# A minibinder against a DUF4258 domain-containing protein

The surface covered on the target, a DUF4258 domain-containing protein from Thermococcaceae, combined an N-terminal helix with a neighbouring strand, offering a hydrophobic patch bordered by charges. A 73-residue minibinder laid its four strands across it. All structures and effects on binding here were computed, and none was measured.

Target sequence: MDFRKFVRLLDSGSISEILLTDHVKLRLKQRNVDPKLVEELLLKRQKALRGVEHQGGNRFKLTYVHPESRGMDLVIVVEARERKSKMRLTVITAFPQPASRRIRVSEDGEKC

Starting binder: MEVEITERYLVKGNKKYPVYIVRRRDGKRITYRVYYTFDGKAPDVYYAKNKRELEKFLRRLEKEAKKRGFELV

Predicted complex (target, then binder):
Amino acid sequence: MDFRKFVRLLDSGSISEILLTDHVKLRLKQRNVDPKLVEELLLKRQKALRGVEHQGGNRFKLTYVHPESRGMDLVIVVEARERKSKMRLTVITAFPQPASRRIRVSEDGEKC
Amino acid sequence: MEVEITERYLVKGNKKYPVYIVRRRDGKRITYRVYYTFDGKAPDVYYAKNKRELEKFLRRLEKEAKKRGFELV
Repeated sequence: MDFRKFVRLLDSGSISEILLTDHVKLRLKQRNVDPKLVEELLLKRQKALRGVEHQGGNRFKLTYVHPESRGMDLVIVVEARERKSKMRLTVITAFPQPASRRIRVSEDGEKC
Repeated sequence: MEVEITERYLVKGNKKYPVYIVRRRDGKRITYRVYYTFDGKAPDVYYAKNKRELEKFLRRLEKEAKKRGFELV
């Protein structure tokens, strides 16, 4: 899936399914990441999206403002498969990281 | 939800990076996202709640582009 197609489907809310395996759910809980929060961000929190990286193939890294931890982002890595004008998202991993990493890429924002 | 994508480009010499301007209609509400990059890798995403915020951001993006040697076309 190319980047333009992913963006179109993401921004139109054309997500038919979000899959988390039991293994991924266990690893998320070990990292204090609520699997339900991951689903909420992907489906509902469009304003929180701050970055999208196409990692190759069907793999995309999404960076959201963390809704429950100030100064943090929540990074969600998904594999996206198109099915009939919608997409299925498989969650590969998710983890928090400091929002300051984004500020370094956004040079014009200088000091935050 | 209805989505329209407009493409512009950040150009510097042989480099040409797409800027995706996504207009989203959710009933009567129209919002925007701008996907842009200066290094061709991990686009940053800007959310604009209305057209005024979008136009302000695009002017800011154009100024930043010039500072980095790019032209927004």

Each mutant was built on and compared with the reference, meaning the best design so far, initially the starting binder.

## Around the target's N-terminal helix

The way I read the prediction, Ile5Tyr + Asp44Ala was a loss for binding. Ile5, on the binder's first strand, had rested against target Arg4 and Arg8. Tyrosine kept only Arg8, adding a hydrogen bond to its backbone, while binder Arg24 lost target Asp11. Binder position 44 made only glancing contact with either side chain.

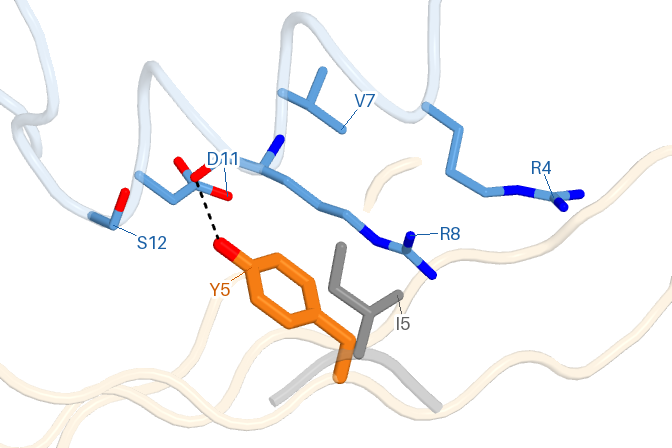
Binder Ile5Tyr, with the old side chain gray and the new orange, beside target Arg4, Arg8 and Asp11 in blue. Only one of the repeated predictions is pictured each time, with dashes for its possible hydrogen bonds; some don't hold up in repeat predictions, and the text doesn't count them.

With Glu7Tyr + Arg33Trp introduced, binding was expected to weaken greatly. The binder's first-strand Glu7 had formed a salt bridge with target Arg4, and its third-strand Arg33 another with target Asp11. The mutant could not be placed reliably, plausibly because neutral aromatics replaced neither charge pair.

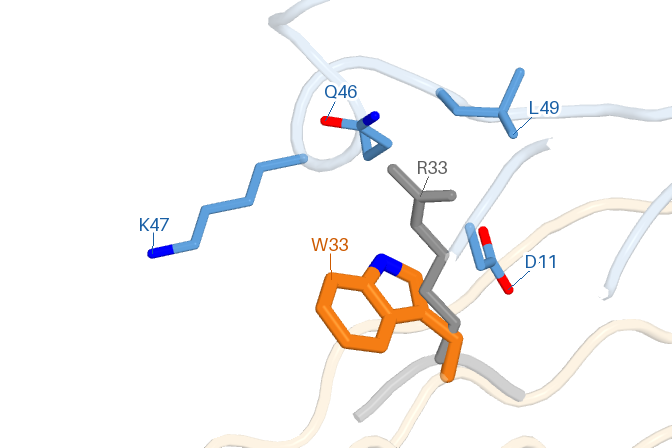
Binder Arg33Trp with target Asp11, Gln46 and Leu49.

As far as predicted binding went, Arg33Leu + Tyr47Glu was highly detrimental. No dependable binding mode emerged. Leucine could not pair with target Asp11, and glutamate removed the ring that had lain against target Lys47. Both substitutions of binder Arg33 pointed to its importance, though neither was tested alone.

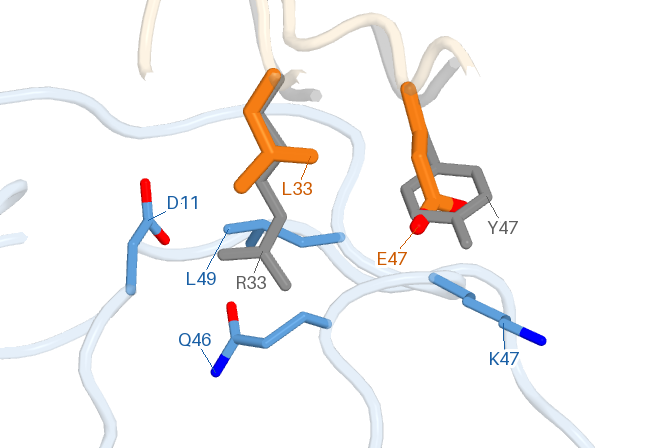
Binder Arg33Leu + Tyr47Glu with target Asp11, Gln46, Lys47 and Leu49.

In our computational screen, Tyr35Val + Pro43Thr was predicted to weaken binding sharply. The binder's third-strand Tyr35 had touched target Phe3, Val7 and Val52 while hydrogen-bonding to Asp11; valine reached only Phe3. Binder Thr43 added contacts with target Val52, apparently too little to replace a ring spanning helix and strand.

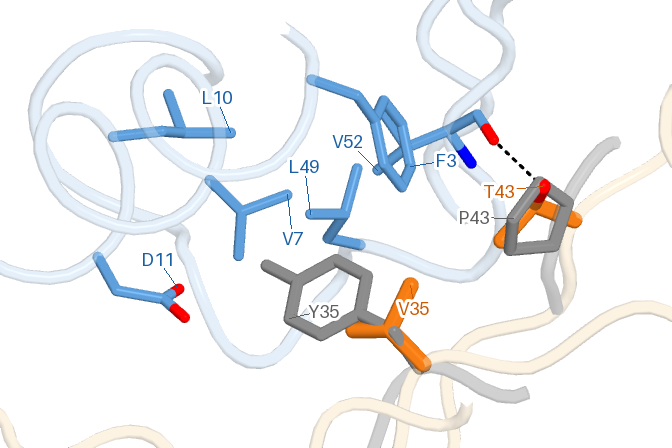
Binder Tyr35Val + Pro43Thr with target Phe3, Val7, Asp11 and Val52.

As I saw it, Ile5Val + Arg68Asp was a loss for modelled binding. Valine still met target Arg4 and Arg8, but binder Val3 and Arg24 lost target Asp11. On the binder's helix, Asp68 gave up arginine's faint contacts around target Glu107. Either mutation could have been responsible.

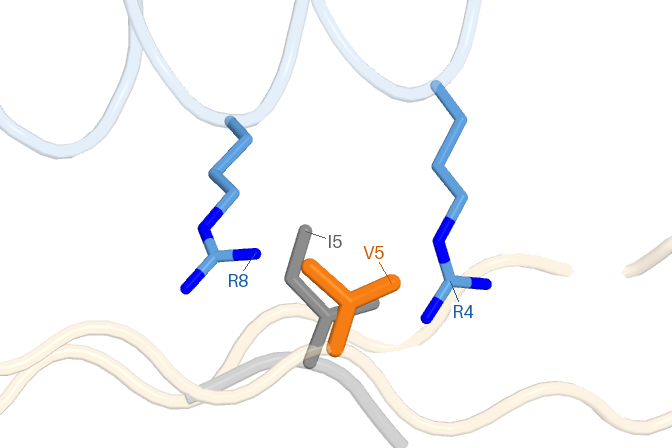
Binder Ile5Val with target Arg4 and Arg8.

Once Val3Ala + Tyr35Trp was introduced, computed binding became far weaker. The complex was too uncertain to interpret. Alanine may have been too short for the first-strand contact with target Asp11 and Ser12, while tryptophan was bulkier than tyrosine and lacked its hydroxyl for bonding to Asp11.

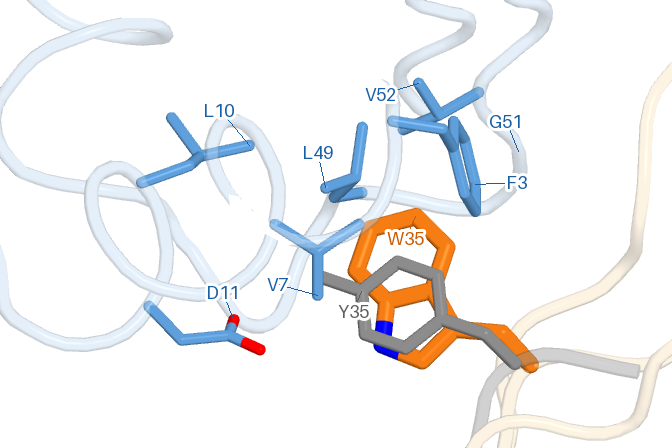
Binder Tyr35Trp with target Phe3, Val7, Asp11 and Val52.

## The charged borders and the helix face

For predicted binding, Tyr36Leu + Lys49Glu was beneficial. Neither original residue had held a steady target contact, nor did Leu36. Glu49, in a binder loop, formed a salt bridge with target Lys47. Reversing the charge near that lysine was the likeliest explanation, although contacts also shifted elsewhere, and binder Pro43 lost its backbone hydrogen bond with target Val52. Both mutations were carried into the new reference.

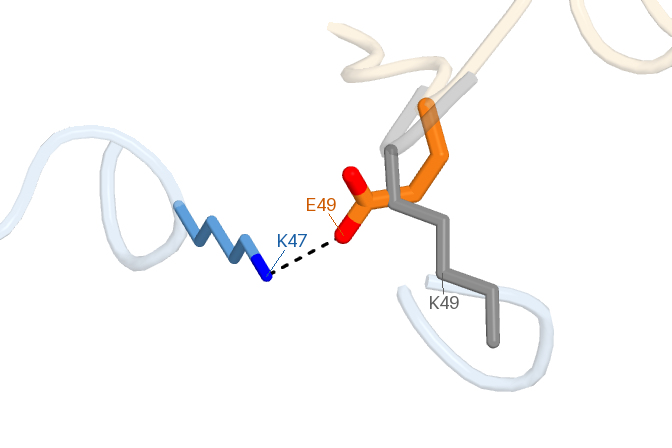
Binder Lys49Glu with target Lys47.

Val3Glu + Tyr20Met was predicted to weaken binding severely. Binder Val3 had nestled against target Arg8, Asp11 and Ser12; glutamate kept Ser12 but put a negative charge near Asp11. On the binder's second strand, Met20 retained target Phe3 and Arg4 and added Val7, making repulsion at position 3 the stronger suspect.

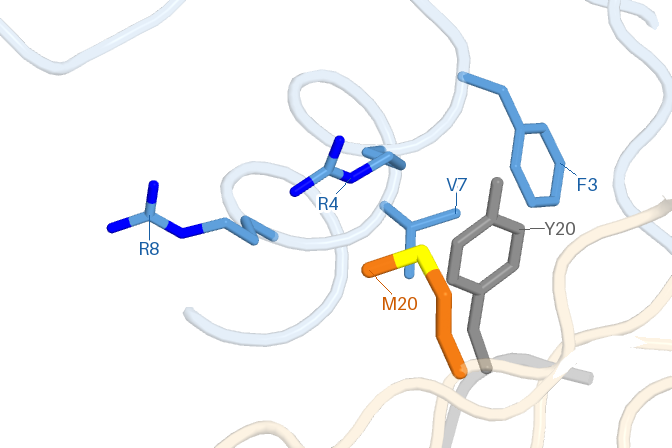
Binder Tyr20Met with target Phe3, Arg4 and Val7.

On my reading, Glu7Ala + Ala42Arg was a predicted loss for binding. Binder Ala7 merely grazed target Arg4, where glutamate had made a salt bridge. On the binder's fourth strand, Ala42 had touched target Ile103, whereas arginine found no steady partner. Each mutation thus removed a contact.

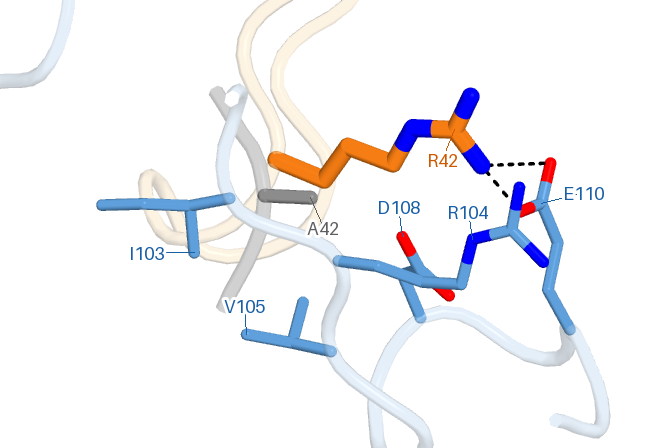
Binder Ala42Arg with target Ile103, Arg104 and Val105.

With Tyr20Gln + Val22His in the binder, binding was expected to fall steeply. These second-strand positions had covered target Phe3 and Arg4, and Asp11, respectively. No trustworthy arrangement was found for the mutant; more polar side chains may have packed poorly against the helix.

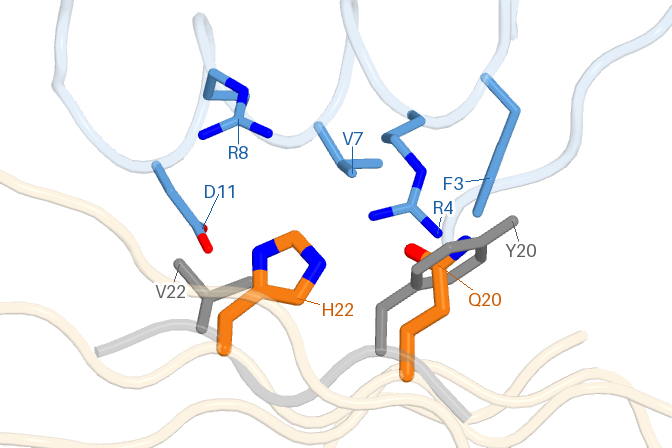
Binder Tyr20Gln + Val22His with target Phe3, Arg4 and Asp11.

In terms of modelled binding, Val3His + Pro43Leu was strongly detrimental. Binder Leu43 gained packing against target Phe3 and Val52 and restored the backbone bond to Val52. Binder His3, however, kept only target Ser12. As with Val3Glu, binder Met1, Ile5 and Arg24 lost contacts with the target helix, suggesting that larger residues at position 3 unsettled their neighbours.

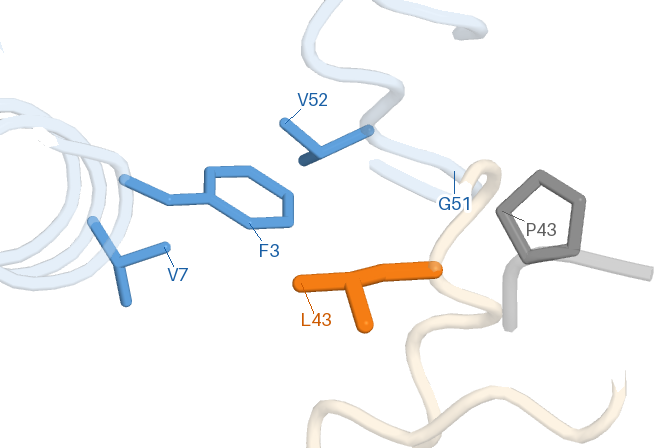
Binder Pro43Leu with target Phe3, Gly51 and Val52.

## The target's strand and its flanks

Our screen predicted that Glu49His + Glu64Asp would weaken binding. Binder His49 only brushed target Lys47, losing the salt bridge. On the binder's helix, the shorter Asp64 no longer leaned on target Val105. This fitted a useful role for Glu49 without isolating it.

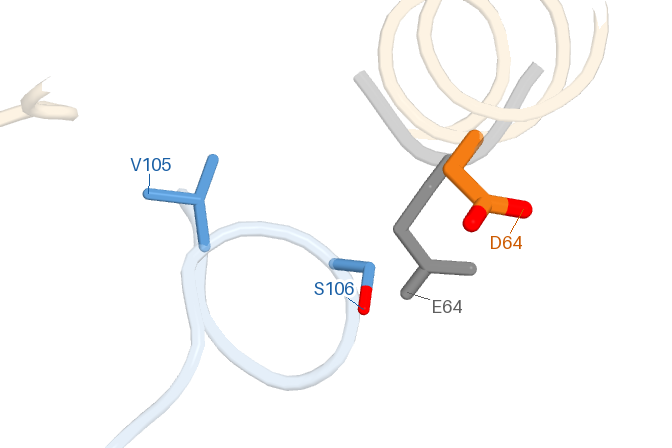
Binder Glu64Asp with target Val105 and Ser106.

To my eye, Tyr20Trp + Arg60Tyr was a non-event for predicted binding. Binder Trp20 kept target Phe3 and Arg4 and reached Val7, but binder Tyr35 lost target Phe3 and Leu49, perhaps cancelling the gain. Position 60 on the binder's helix stayed marginal. The reference was unchanged.

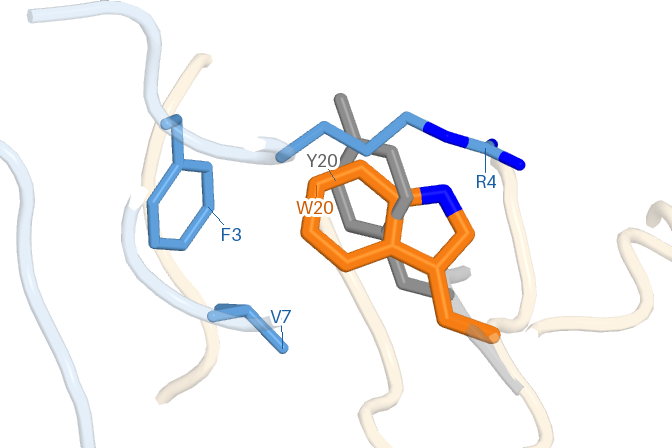
Binder Tyr20Trp with target Phe3, Arg4 and Val7.

When Pro43Tyr + Asp44Asn was introduced, computed binding improved. Proline had only skimmed the target strand, whereas binder Tyr43 lay against target Phe3 and made a backbone hydrogen bond with Val52. Binder Asn44 traded aspartate's salt bridge to target Arg104 and hydrogen bond to Ser106 for a bond to the Ile103 backbone, and binder Tyr46 engaged target Val105. An aromatic, strand-friendly residue plausibly suited this edge, but the credit belonged to the pair. Both mutations joined the reference.

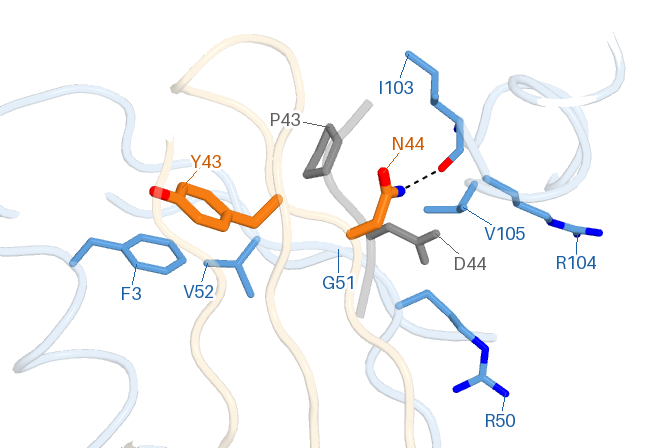
Binder Pro43Tyr + Asp44Asn with target Phe3, Val52, Ile103 and Arg104.

Where predicted binding was concerned, Val22Arg + Tyr43Ile was very detrimental. The mutant had no reliable placement, so new contacts could not explain it. Although binder Val22 had touched target Asp11, arginine may have been too long to exploit that charge, and isoleucine removed the ring beside target Phe3.

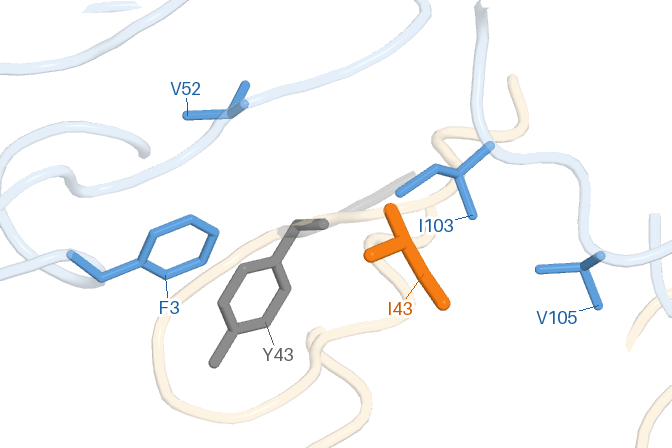
Binder Tyr43Ile with target Phe3 and Val52.

In the screen, Val45Leu + Lys67His was predicted to weaken binding greatly. The binder's fourth-strand Val45 had fitted against target Leu49, Arg50 and Gly51, with a backbone bond to Arg50. The binder now shifted: its Leu45 met target Val105 instead, and its Tyr43 and Asn44 lost their partners. Position 67 on the binder's helix had no steady contact before or after, so leucine's extra bulk was the probable cause.

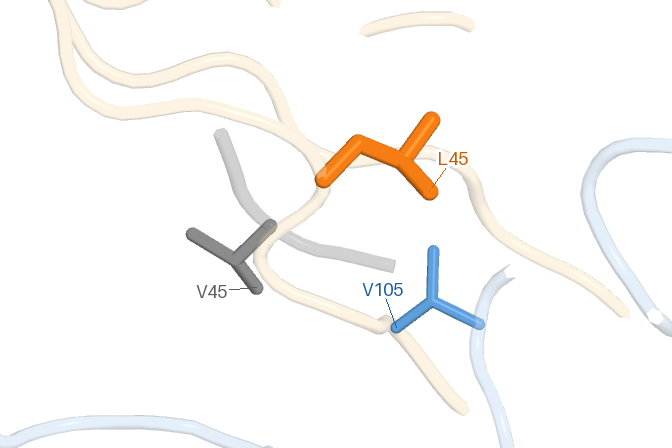
Binder Val45Leu near target Val105, with the old binder overlaid on the new pose.

## The interface as a whole

The best design carried Tyr36Leu + Pro43Tyr + Asp44Asn + Lys49Glu and was predicted to bind far better than the start.

Final binder: MEVEITERYLVKGNKKYPVYIVRRRDGKRITYRVYLTFDGKAYNVYYAENKRELEKFLRRLEKEAKKRGFELV

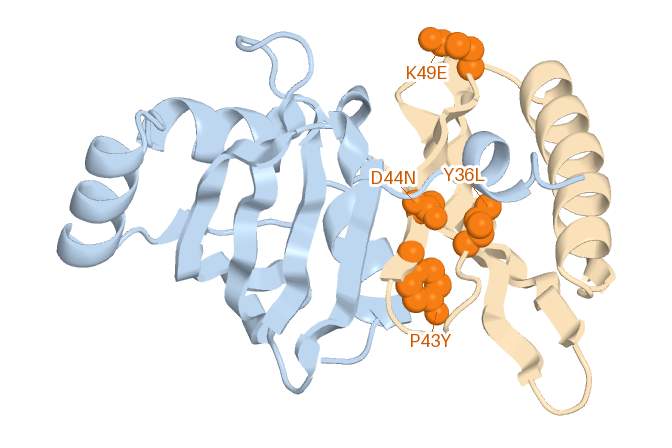
The final complex, with the target pale blue, the binder pale orange and side chains differing from the start as orange spheres.

Because mutations came in pairs, the preferences of single positions remained inferences. Against the target helix, the predictions favored compact hydrophobic side chains at binder Val3, Ile5 and Val22, an aromatic at position 20, and Tyr35 for its ring and hydroxyl. They also favored complementary charges, with binder Glu7, Arg33 and Glu49 facing target Arg4, Asp11 and Lys47, respectively. Along the binder's fourth strand, they favored aromatic Tyr43, polar Asn44 and small, branched Val45, all hydrogen-bonded to the target backbone.

The changes to avoid, by these predictions, were breaking those salt bridges, placing an acid beside target Asp11, replacing binder Tyr35, and enlarging the binder's valines at positions 3, 22 and 45.